The target was a STAS/SEC14 domain-containing protein from Flavobacteriaceae: MKFEESKNIIEFVHKKIQLPFGRFFICEDFVVAELNQEIHVDWLTIQKIAHMIIEQYGTSKKIGFISNKVNSYSIDPFVWVTFSKEYDFIESTAIIWYNNAGFMSATLEKMFLKNNVKLCESLEEAIHWVLSSEEIKN

The starting binder was a nanobody of 117 residues, numbered here sequentially along the chain: EVQLVESGGGLVQPGGSLTLSCAASGFTFSDNGMAWYRQAPGKKRELVAYISTKGYAAYMKSVKGRFTISRDNAKNSVYLQMNSLRAEDTAVYYCAAIFLYEDDDYWGQGTLVTVSS

The two are predicted to dock like this:
Amino acid sequence: MKFEESKNIIEFVHKKIQLPFGRFFICEDFVVAELNQEIHVDWLTIQKIAHMIIEQYGTSKKIGFISNKVNSYSIDPFVWVTFSKEYDFIESTAIIWYNNAGFMSATLEKMFLKNNVKLCESLEEAIHWVLSSEEIKN
Amino acid sequence: EVQLVESGGGLVQPGGSLTLSCAASGFTFSDNGMAWYRQAPGKKRELVAYISTKGYAAYMKSVKGRFTISRDNAKNSVYLQMNSLRAEDTAVYYCAAIFLYEDDDYWGQGTLVTVSS
């Protein structure tokens, strides 16, 4: 389910940011990413996401990242190895999958990410997971 | 017209220091993140440092603690202070203006830094 079609649009104060390759919902302690259909995610794409997050949250706050795979796209999962080495502002990651291809992609991405990653089946599960971290917990 | 003009490159000994400068024009400097990239011969261009519109800085791991990015919005300028230079820092350094809402970023022509005894 898309973030805008969920009850979370009412429950969480958020700001929508539209980039050429996807839309992002900036909440207080987490961001929801919904990337566009049929793009290829490479390191340049990930750098722009990281820079956008730095603009919104700064470099000292730890946040949750939710990859809501409502669209089909390709990704070089090695980008996550580089990301984990270059940036430290993501405390926990949830990846929401809706079909077998999304599940296979999410599973591969999890193998390349650091600790604190959960594969989820809903926005509610993903939000609960990222907000349960001690660094993010309100 | 967006223009980015780097300066301050040169020859320096290992362990030495240099300060790179970039003068920007043709866009609202304070509304955009700025970056330094570098490209060594035969290698891909890589991000060295990024500075946000609010002054938040991020660095590639190999330069963290040695390099400092800063900006002066009144002078439309971004700087890279490079300390404890190593031979592997030898590259052409490019200033870049990061436009998050556009497909393209803008680049300067580069300034050469050579670290050699």
């Amino acid at each position: 389910m898309k973030f805008e079609e969920s009850k979370n649009i009412i429950e969480f104060v958020h700001k929508k940011i539209q980039l050429p390759f996807g839309r992002f919902f900036i909440c207080e302690d987490f961001v929801v990413a919904e990337l566009n259909q049929e793009i290829h995610v490479d390191w340049l794409t990930i750098q722009k996401i990281a820079h956008m997050i730095i603009e919104q949250y700064g470099t000292s706050k730890k946040i949750g990242f939710i990859s809501n795979k409502v669209n089909s796209y390709s990704i070089d999962p090695f980008v996550w190895v580089t990301f984990s080495k270059e940036y430290d502002f993501i405390e926990s990651t949830a990846i929401i999958w809706y079909n077998n291809a999304g599940f296979m992609s999410a599973t591969l991405e999890k193998m390349f990410l650091k600790n604190n990653v959960k594969l989820c089946e809903s926005l509610e599960e993903a939000i609960h997971w990222v907000l349960s971290s001690e660094e993010i917990k309100n | 017209e967006v223009q980015l003009v780097e300066s301050g490159g040169g020859l320096v000994q290992p362990g030495g220091s240099l300060t790179l400068s970039c003068a920007a024009s043709g866009f609202t400097f304070s509304d955009n993140g700025m970056a330094w990239y570098r490209q060594a011969p035969g290698k891909k261009r890589e991000l060295v440092a990024y500075i946000s519109t609010k002054g938040y800085a991020a660095y590639m791991k190999s330069v963290k603690g040695r390099f400092t990015i800063s900006r002066d919005n009144a002078k439309n300028s971004v700087y890279l202070q490079m300390n404890s230079l190593r031979a592997e820092d030898t590259a052409v350094y490019y200033c870049a203006a990061i436009f998050l809402y556009e497909d393209d970023d803008y680049w300067g022509q580069g300034t050469l830094v050579t670290v050699s005894s």

The site centred on a target helix carrying Lys48, His51, Met52, Ile54 and Glu55. From the nanobody's CDR2 loop, Tyr50, Ser52 and Thr53 gathered around target Glu55, with Tyr50 also lying against His51 and Ile54, while Tyr56 rested on target Gly58. From CDR3, Leu100 met target Lys48 and Met52, Tyr101 reached Leu19 on a target strand, and Asp105 formed a salt bridge with Lys48. All structures and binding effects described here were computed, so they are plausible estimates and not measurements.

The variant with serine in place of Tyr56 was built from the starting design, and it was predicted to be the stronger binder. Serine kept the contact with target Gly58, and elsewhere binder Leu100 gained one with target His51. Glycine offers little but backbone, so a small polar side chain may have suited that spot without any need for a ring. This design became the current lead.

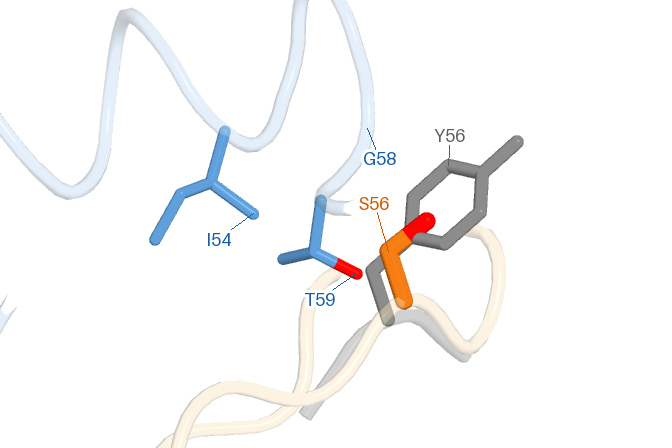
Serine (orange) in place of binder Tyr56 (gray), with target Ile54, Gly58 and Thr59 in blue. These views use one predicted model apiece and draw its polar contacts as dashes; the text goes by what most predictions agree on, which may be fewer bonds.

Putting leucine in place of Gly33, in CDR1, hurt predicted binding badly. The glycine had only grazed target Glu55, and with leucine the nanobody could not be placed reliably on the target. There may have been no room for a branched side chain so close to the helix, and glycine was kept.

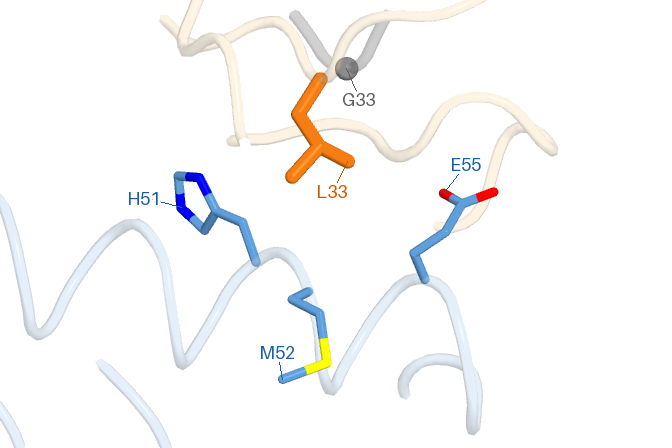
Leucine in place of binder Gly33, with target His51, Met52 and Glu55.

With serine in place of Phe99, in CDR3, computed binding worsened. Position 99 made a backbone hydrogen bond to target Lys48 both before and after, so the contacts did not explain the loss. One possibility is that the larger side chain helped to support the loop. The mutation was dropped.

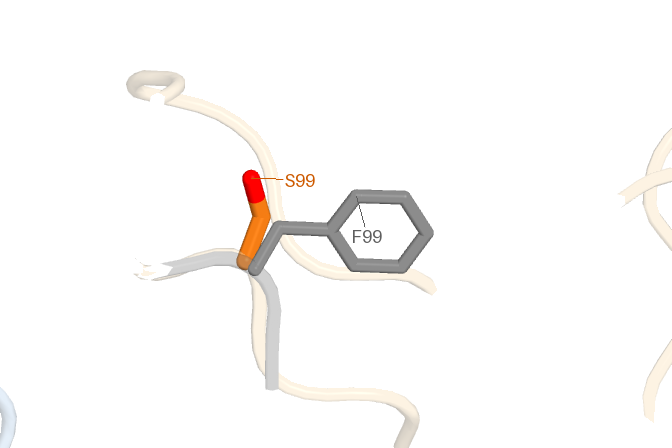
Serine in place of binder Phe99, with no target residue near enough to be drawn.

Versus the current lead, the design with leucine in place of Asp103 was predicted to bind more strongly. This CDR3 aspartate had only brushed target Pro20 and Lys48, whereas leucine settled against Pro20. A nonpolar side chain presumably matched the proline ring better, enough to outweigh the loss of binder Leu100's contact with Lys48. The design became the current lead, carrying Ser56 and Leu103.

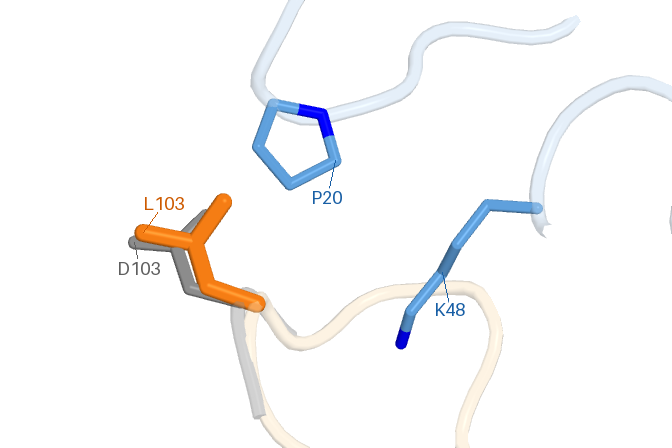
Leucine in place of binder Asp103, with target Pro20 and Lys48.

For the design with methionine in place of Ser56, modelled binding deteriorated sharply. Serine had rested on target Gly58, but the methionine variant gave no dependable complex to inspect. Size alone seemed an unlikely cause, since the bulkier tyrosine had fitted here at the start, and the absence of a polar group may have mattered more. Ser56 stayed.

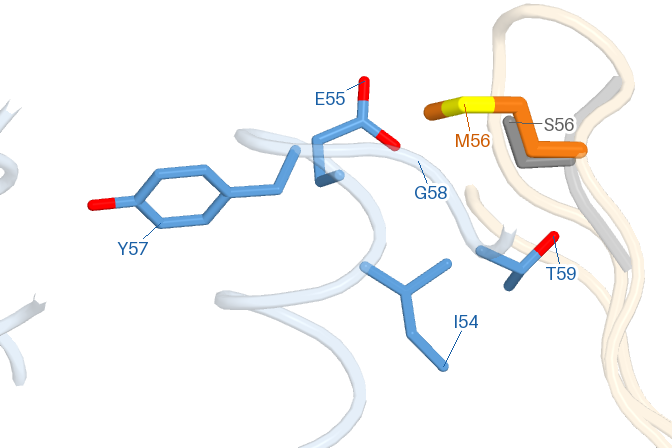
Methionine in place of binder Ser56, laid onto the earlier design's pose, with target Ile54, Glu55, Tyr57, Gly58 and Thr59.

A variant with glutamine in place of Glu102, in CDR3, was made from the current lead and was predicted to be much the weaker binder. The backbone hydrogen bond to target Lys48 survived, leaving no lost contact to blame. Glutamine has nearly the shape of glutamate but no charge, so a longer-range attraction to the lysine may have been given up.

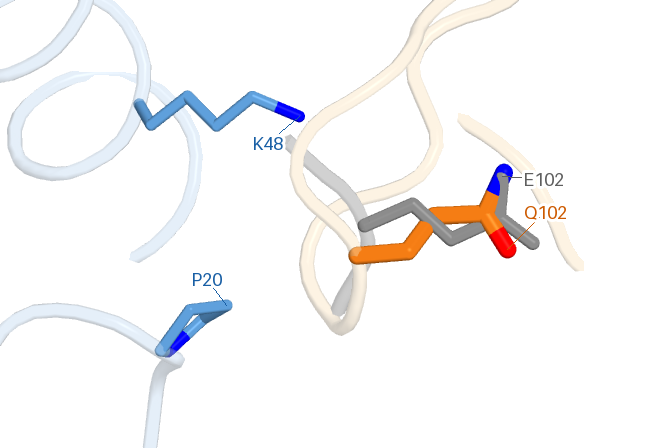
Glutamine in place of binder Glu102, with target Pro20 and Lys48.

Asparagine in place of Ser52, in CDR2, did severe harm to predicted binding. The serine had sat against target Glu55, and after the mutation the binding arrangement became uncertain. With binder Tyr50 and Thr53 gathered on the same stretch of helix, the space may have been too tight for an amide.

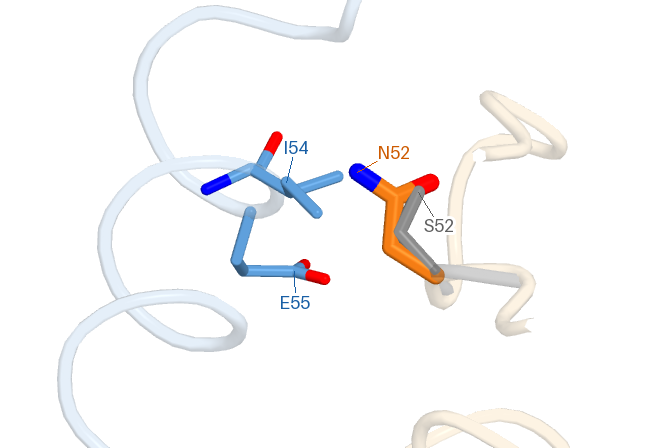
Asparagine in place of binder Ser52, overlaid on the earlier design's pose, with target Ile54 and Glu55.

The next design had aspartate in place of Glu102, and its computed binding was far worse. The backbone hydrogen bond to target Lys48 again remained, and this time so did the negative charge. Charge alone therefore could not account for the preference. Together with the glutamine result, this suggested that both the reach and the charge of glutamate mattered, though the contacts showed neither effect.

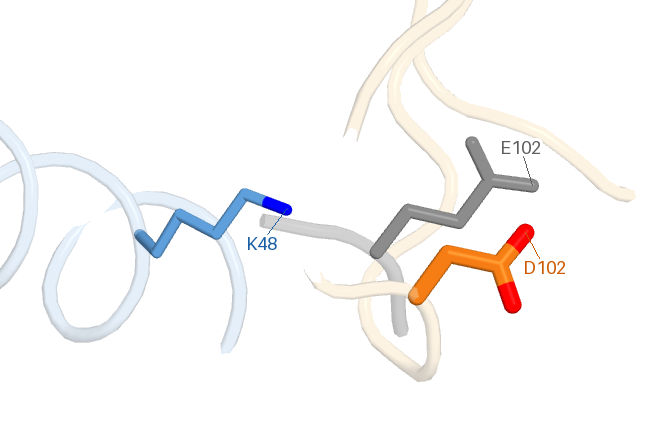
Aspartate in place of binder Glu102, with target Lys48.

Compared with the current lead, the design with tryptophan in place of Tyr50 was expected to be a far weaker binder. Tyrosine had lain against target His51 and Ile54. Tryptophan kept those contacts, hydrogen-bonded to His51 and pressed on Glu55. Elsewhere, binder Leu100 regained target Lys48, while binder Ser56 came away from Gly58. The larger ring may have nudged the nanobody out of its best fit, a reminder that added contacts need not mean a better interface.

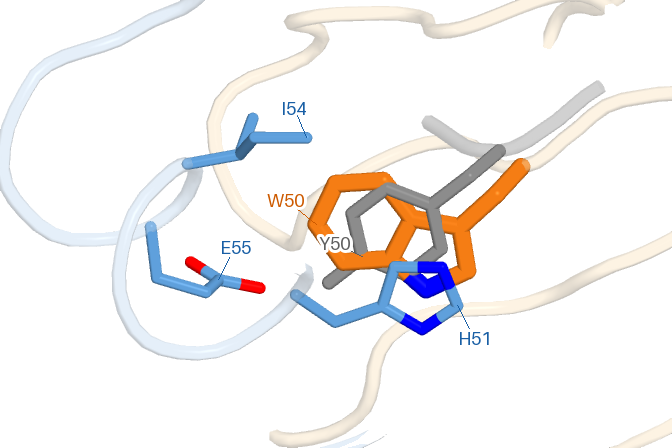
Tryptophan in place of binder Tyr50, with target His51, Ile54 and Glu55.

For the variant with phenylalanine in place of Leu103, predicted binding was essentially unchanged. The aromatic ring leaned on target Pro20 as leucine had. That patch apparently accepted either shape of hydrophobic side chain without rewarding extra bulk, and the current lead kept leucine.

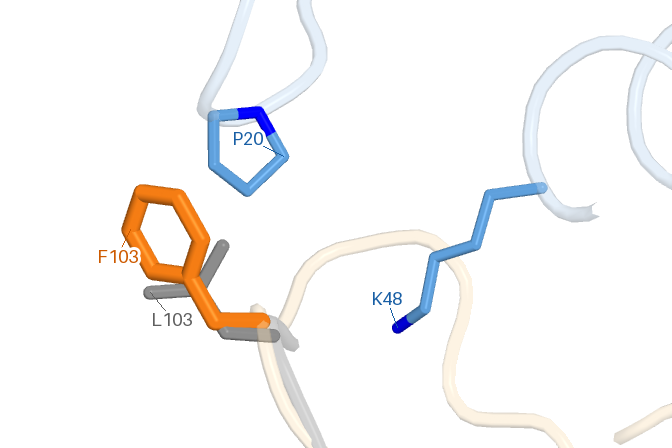
Phenylalanine in place of binder Leu103, with target Pro20 and Lys48.

A design with glutamate in place of Phe99 was built from the same lead, and it was modelled as neither clearly stronger nor weaker. The backbone hydrogen bond to target Lys48 persisted, and an aromatic ring was evidently dispensable. Glutamate's length, or its charge near the lysine, may have supplied something that serine could not. Phe99 was retained.

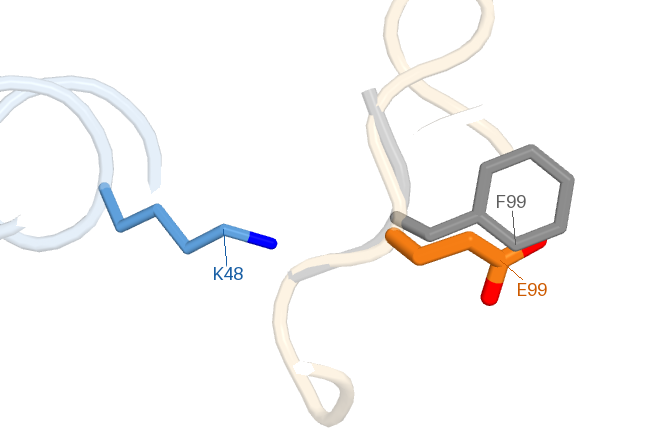
Glutamate in place of binder Phe99, with target Lys48.

Alanine in place of Phe99 hurt predicted binding. As with serine, the backbone still bonded to target Lys48, so the cause was not visible in the contacts. A small polar residue and a small nonpolar one had now both fallen short, which pointed to side-chain size more than polarity.

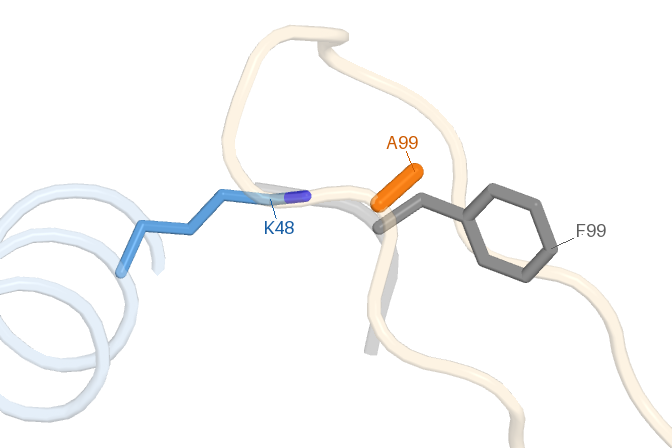
Alanine in place of binder Phe99, with target Lys48.

With glycine in place of Phe99, computed binding worsened greatly. The backbone hydrogen bond to target Lys48 held even now, but binder Leu100 lost target Met52 and binder Leu103 lost target Pro20. Glycine frees the backbone, and these losses further along CDR3 fitted the idea that a substantial side chain at position 99 steadied the loop.

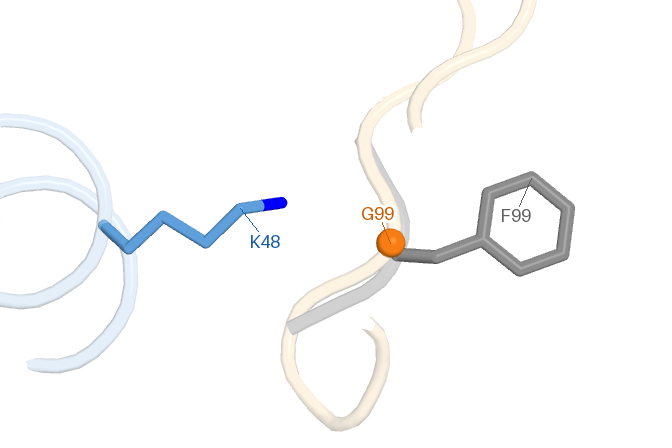
Glycine in place of binder Phe99, with target Lys48.

Against the current lead, the variant with leucine in place of Tyr101 was predicted to bind much more weakly. This CDR3 tyrosine had covered target Leu19, and no trustworthy placement emerged without it. Hydrophobic character alone was apparently insufficient at the strand, although the result could not distinguish a need for the flat ring, its reach or its hydroxyl.

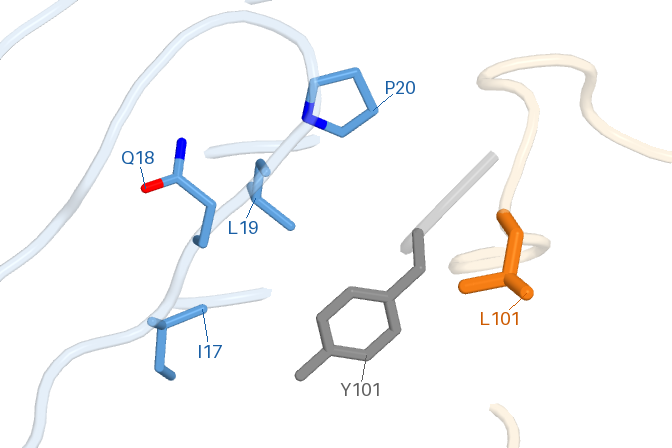
Leucine in place of binder Tyr101, with target Ile17, Gln18, Leu19 and Pro20.

For the design with leucine in place of Ser56, expected binding fell steeply. Where serine had touched target Gly58, leucine left the whole docking in doubt, just as methionine had. Serine and tyrosine both carry a hydroxyl, so this target loop, with its backbone polar groups, may have been a poor partner for purely nonpolar side chains.

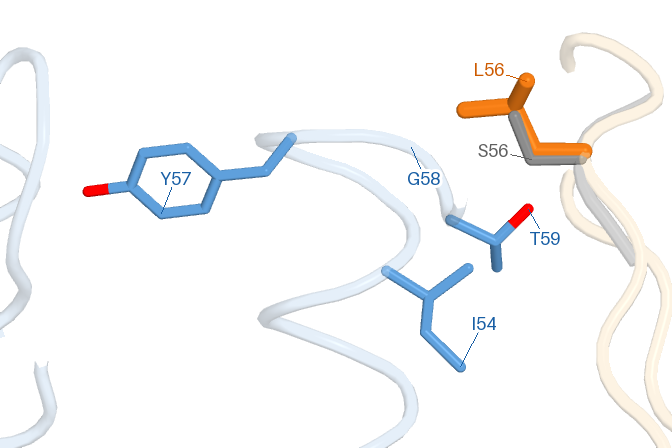
Leucine in place of binder Ser56, superimposed on the earlier design's pose, with target Ile54, Tyr57, Gly58 and Thr59.

Lysine in place of Thr53, in CDR2, weakened modelled binding. It stayed against target Glu55 and kept the backbone hydrogen bond, but the bond from threonine's side chain was lost. Despite the opposite charges, no salt bridge appeared. A short, well-placed hydroxyl seemed to serve this glutamate better than an amine on a long flexible chain.

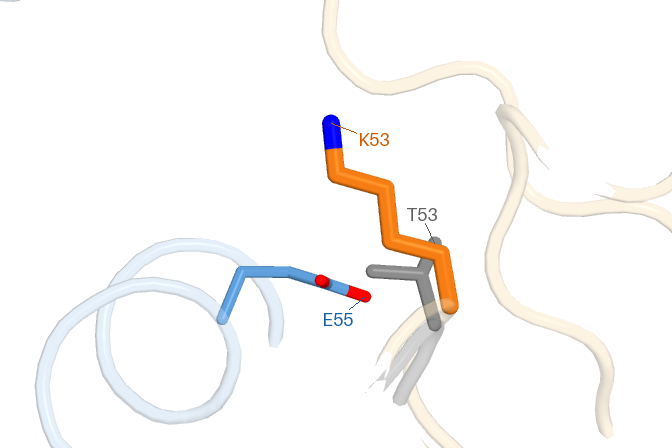
Lysine in place of binder Thr53, with target Glu55.

Histidine was then put in place of Thr53, and predicted binding became far worse. It preserved the backbone and side-chain hydrogen bonding to target Glu55 as well as the close contact, and binder Leu100 now touched Glu55 too. These contacts did not explain the drop. Both replacements were larger than threonine, so compactness may have mattered alongside hydrogen bonding. Thr53 stayed.

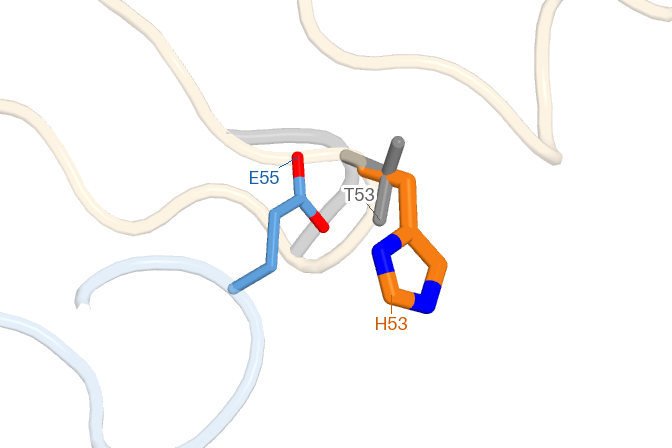
Histidine in place of binder Thr53, with target Glu55.

Versus the current lead, the design with methionine in place of Ala58, in CDR2, was predicted to be a far stronger binder. Alanine had touched target Tyr87, whereas methionine lay against both Tyr87 and Ile54. The adjoining binder framework also engaged: Met60 met target Glu86, and Lys61 hydrogen-bonded to the backbone of target Lys85 and made a backbone hydrogen bond with Glu86. Binder Ser56 lost its contact with Gly58. The longer, flexible side chain probably filled a hydrophobic gap and helped seat the framework on the target. This mutation was carried forward.

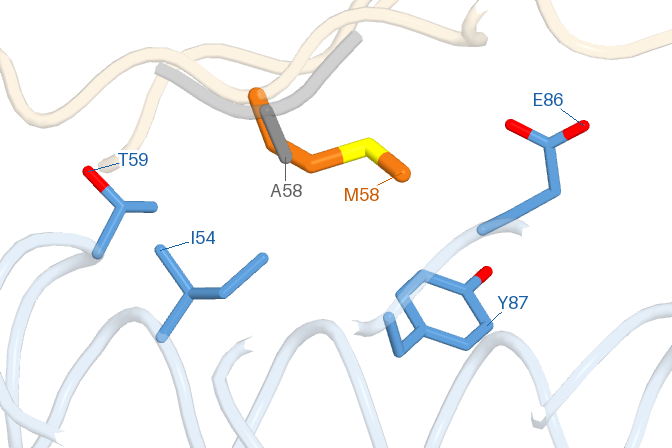
Methionine in place of binder Ala58, with target Ile54, Thr59, Glu86 and Tyr87.

The best design overall combined Ser56, Met58 and Leu103: EVQLVESGGGLVQPGGSLTLSCAASGFTFSDNGMAWYRQAPGKKRELVAYISTKGSAMYMKSVKGRFTISRDNAKNSVYLQMNSLRAEDTAVYYCAAIFLYELDDYWGQGTLVTVSS

It was predicted to bind far better than the starting nanobody, and its interface was modelled with confidence.

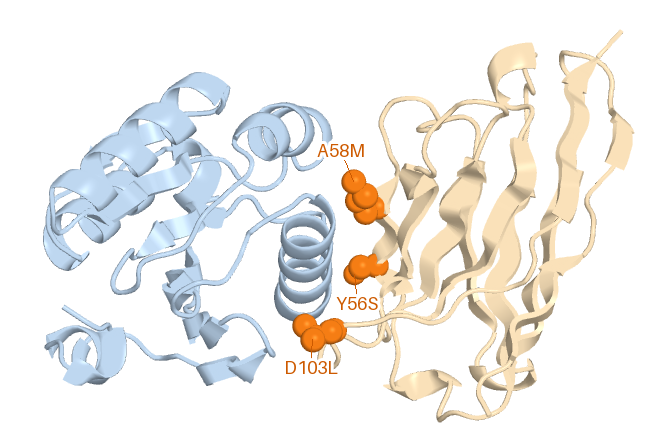
The whole final complex, with the target in pale blue, the binder in pale orange and the side chains that differ from the start as orange spheres.

Taken together, the predictions favored a binder that met the target's central helix with closely fitted polar groups and covered the nonpolar patches on either side. Around target Glu55, that meant the hydroxyl-bearing Tyr50, Ser52 and Thr53, with glycine at binder position 33. At target Lys48, it meant the salt bridge from Asp105 and backbone hydrogen bonds from positions 99 and 102, with a substantial side chain such as phenylalanine or glutamate at 99 and glutamate itself at 102. Binder Leu100 on target His51 and Met52, and framework Tyr37 bonded to target Gln47, also belonged to the final interface, although they and Asp105 were never varied.

On the flanks, the predictions favored methionine at binder position 58 against target Ile54 and Tyr87, accompanied by framework contacts with Lys85 and Glu86. They also favored tyrosine at 101 over target Leu19, and leucine or phenylalanine at 103 against target Pro20. Serine was the best residue tried at 56, though that comparison preceded Met58. The changes they disfavored were added bulk at binder positions 33, 50, 52 and 53, methionine or leucine at 56, small residues and especially glycine at 99, leucine at 101, and even conservative replacements of Glu102.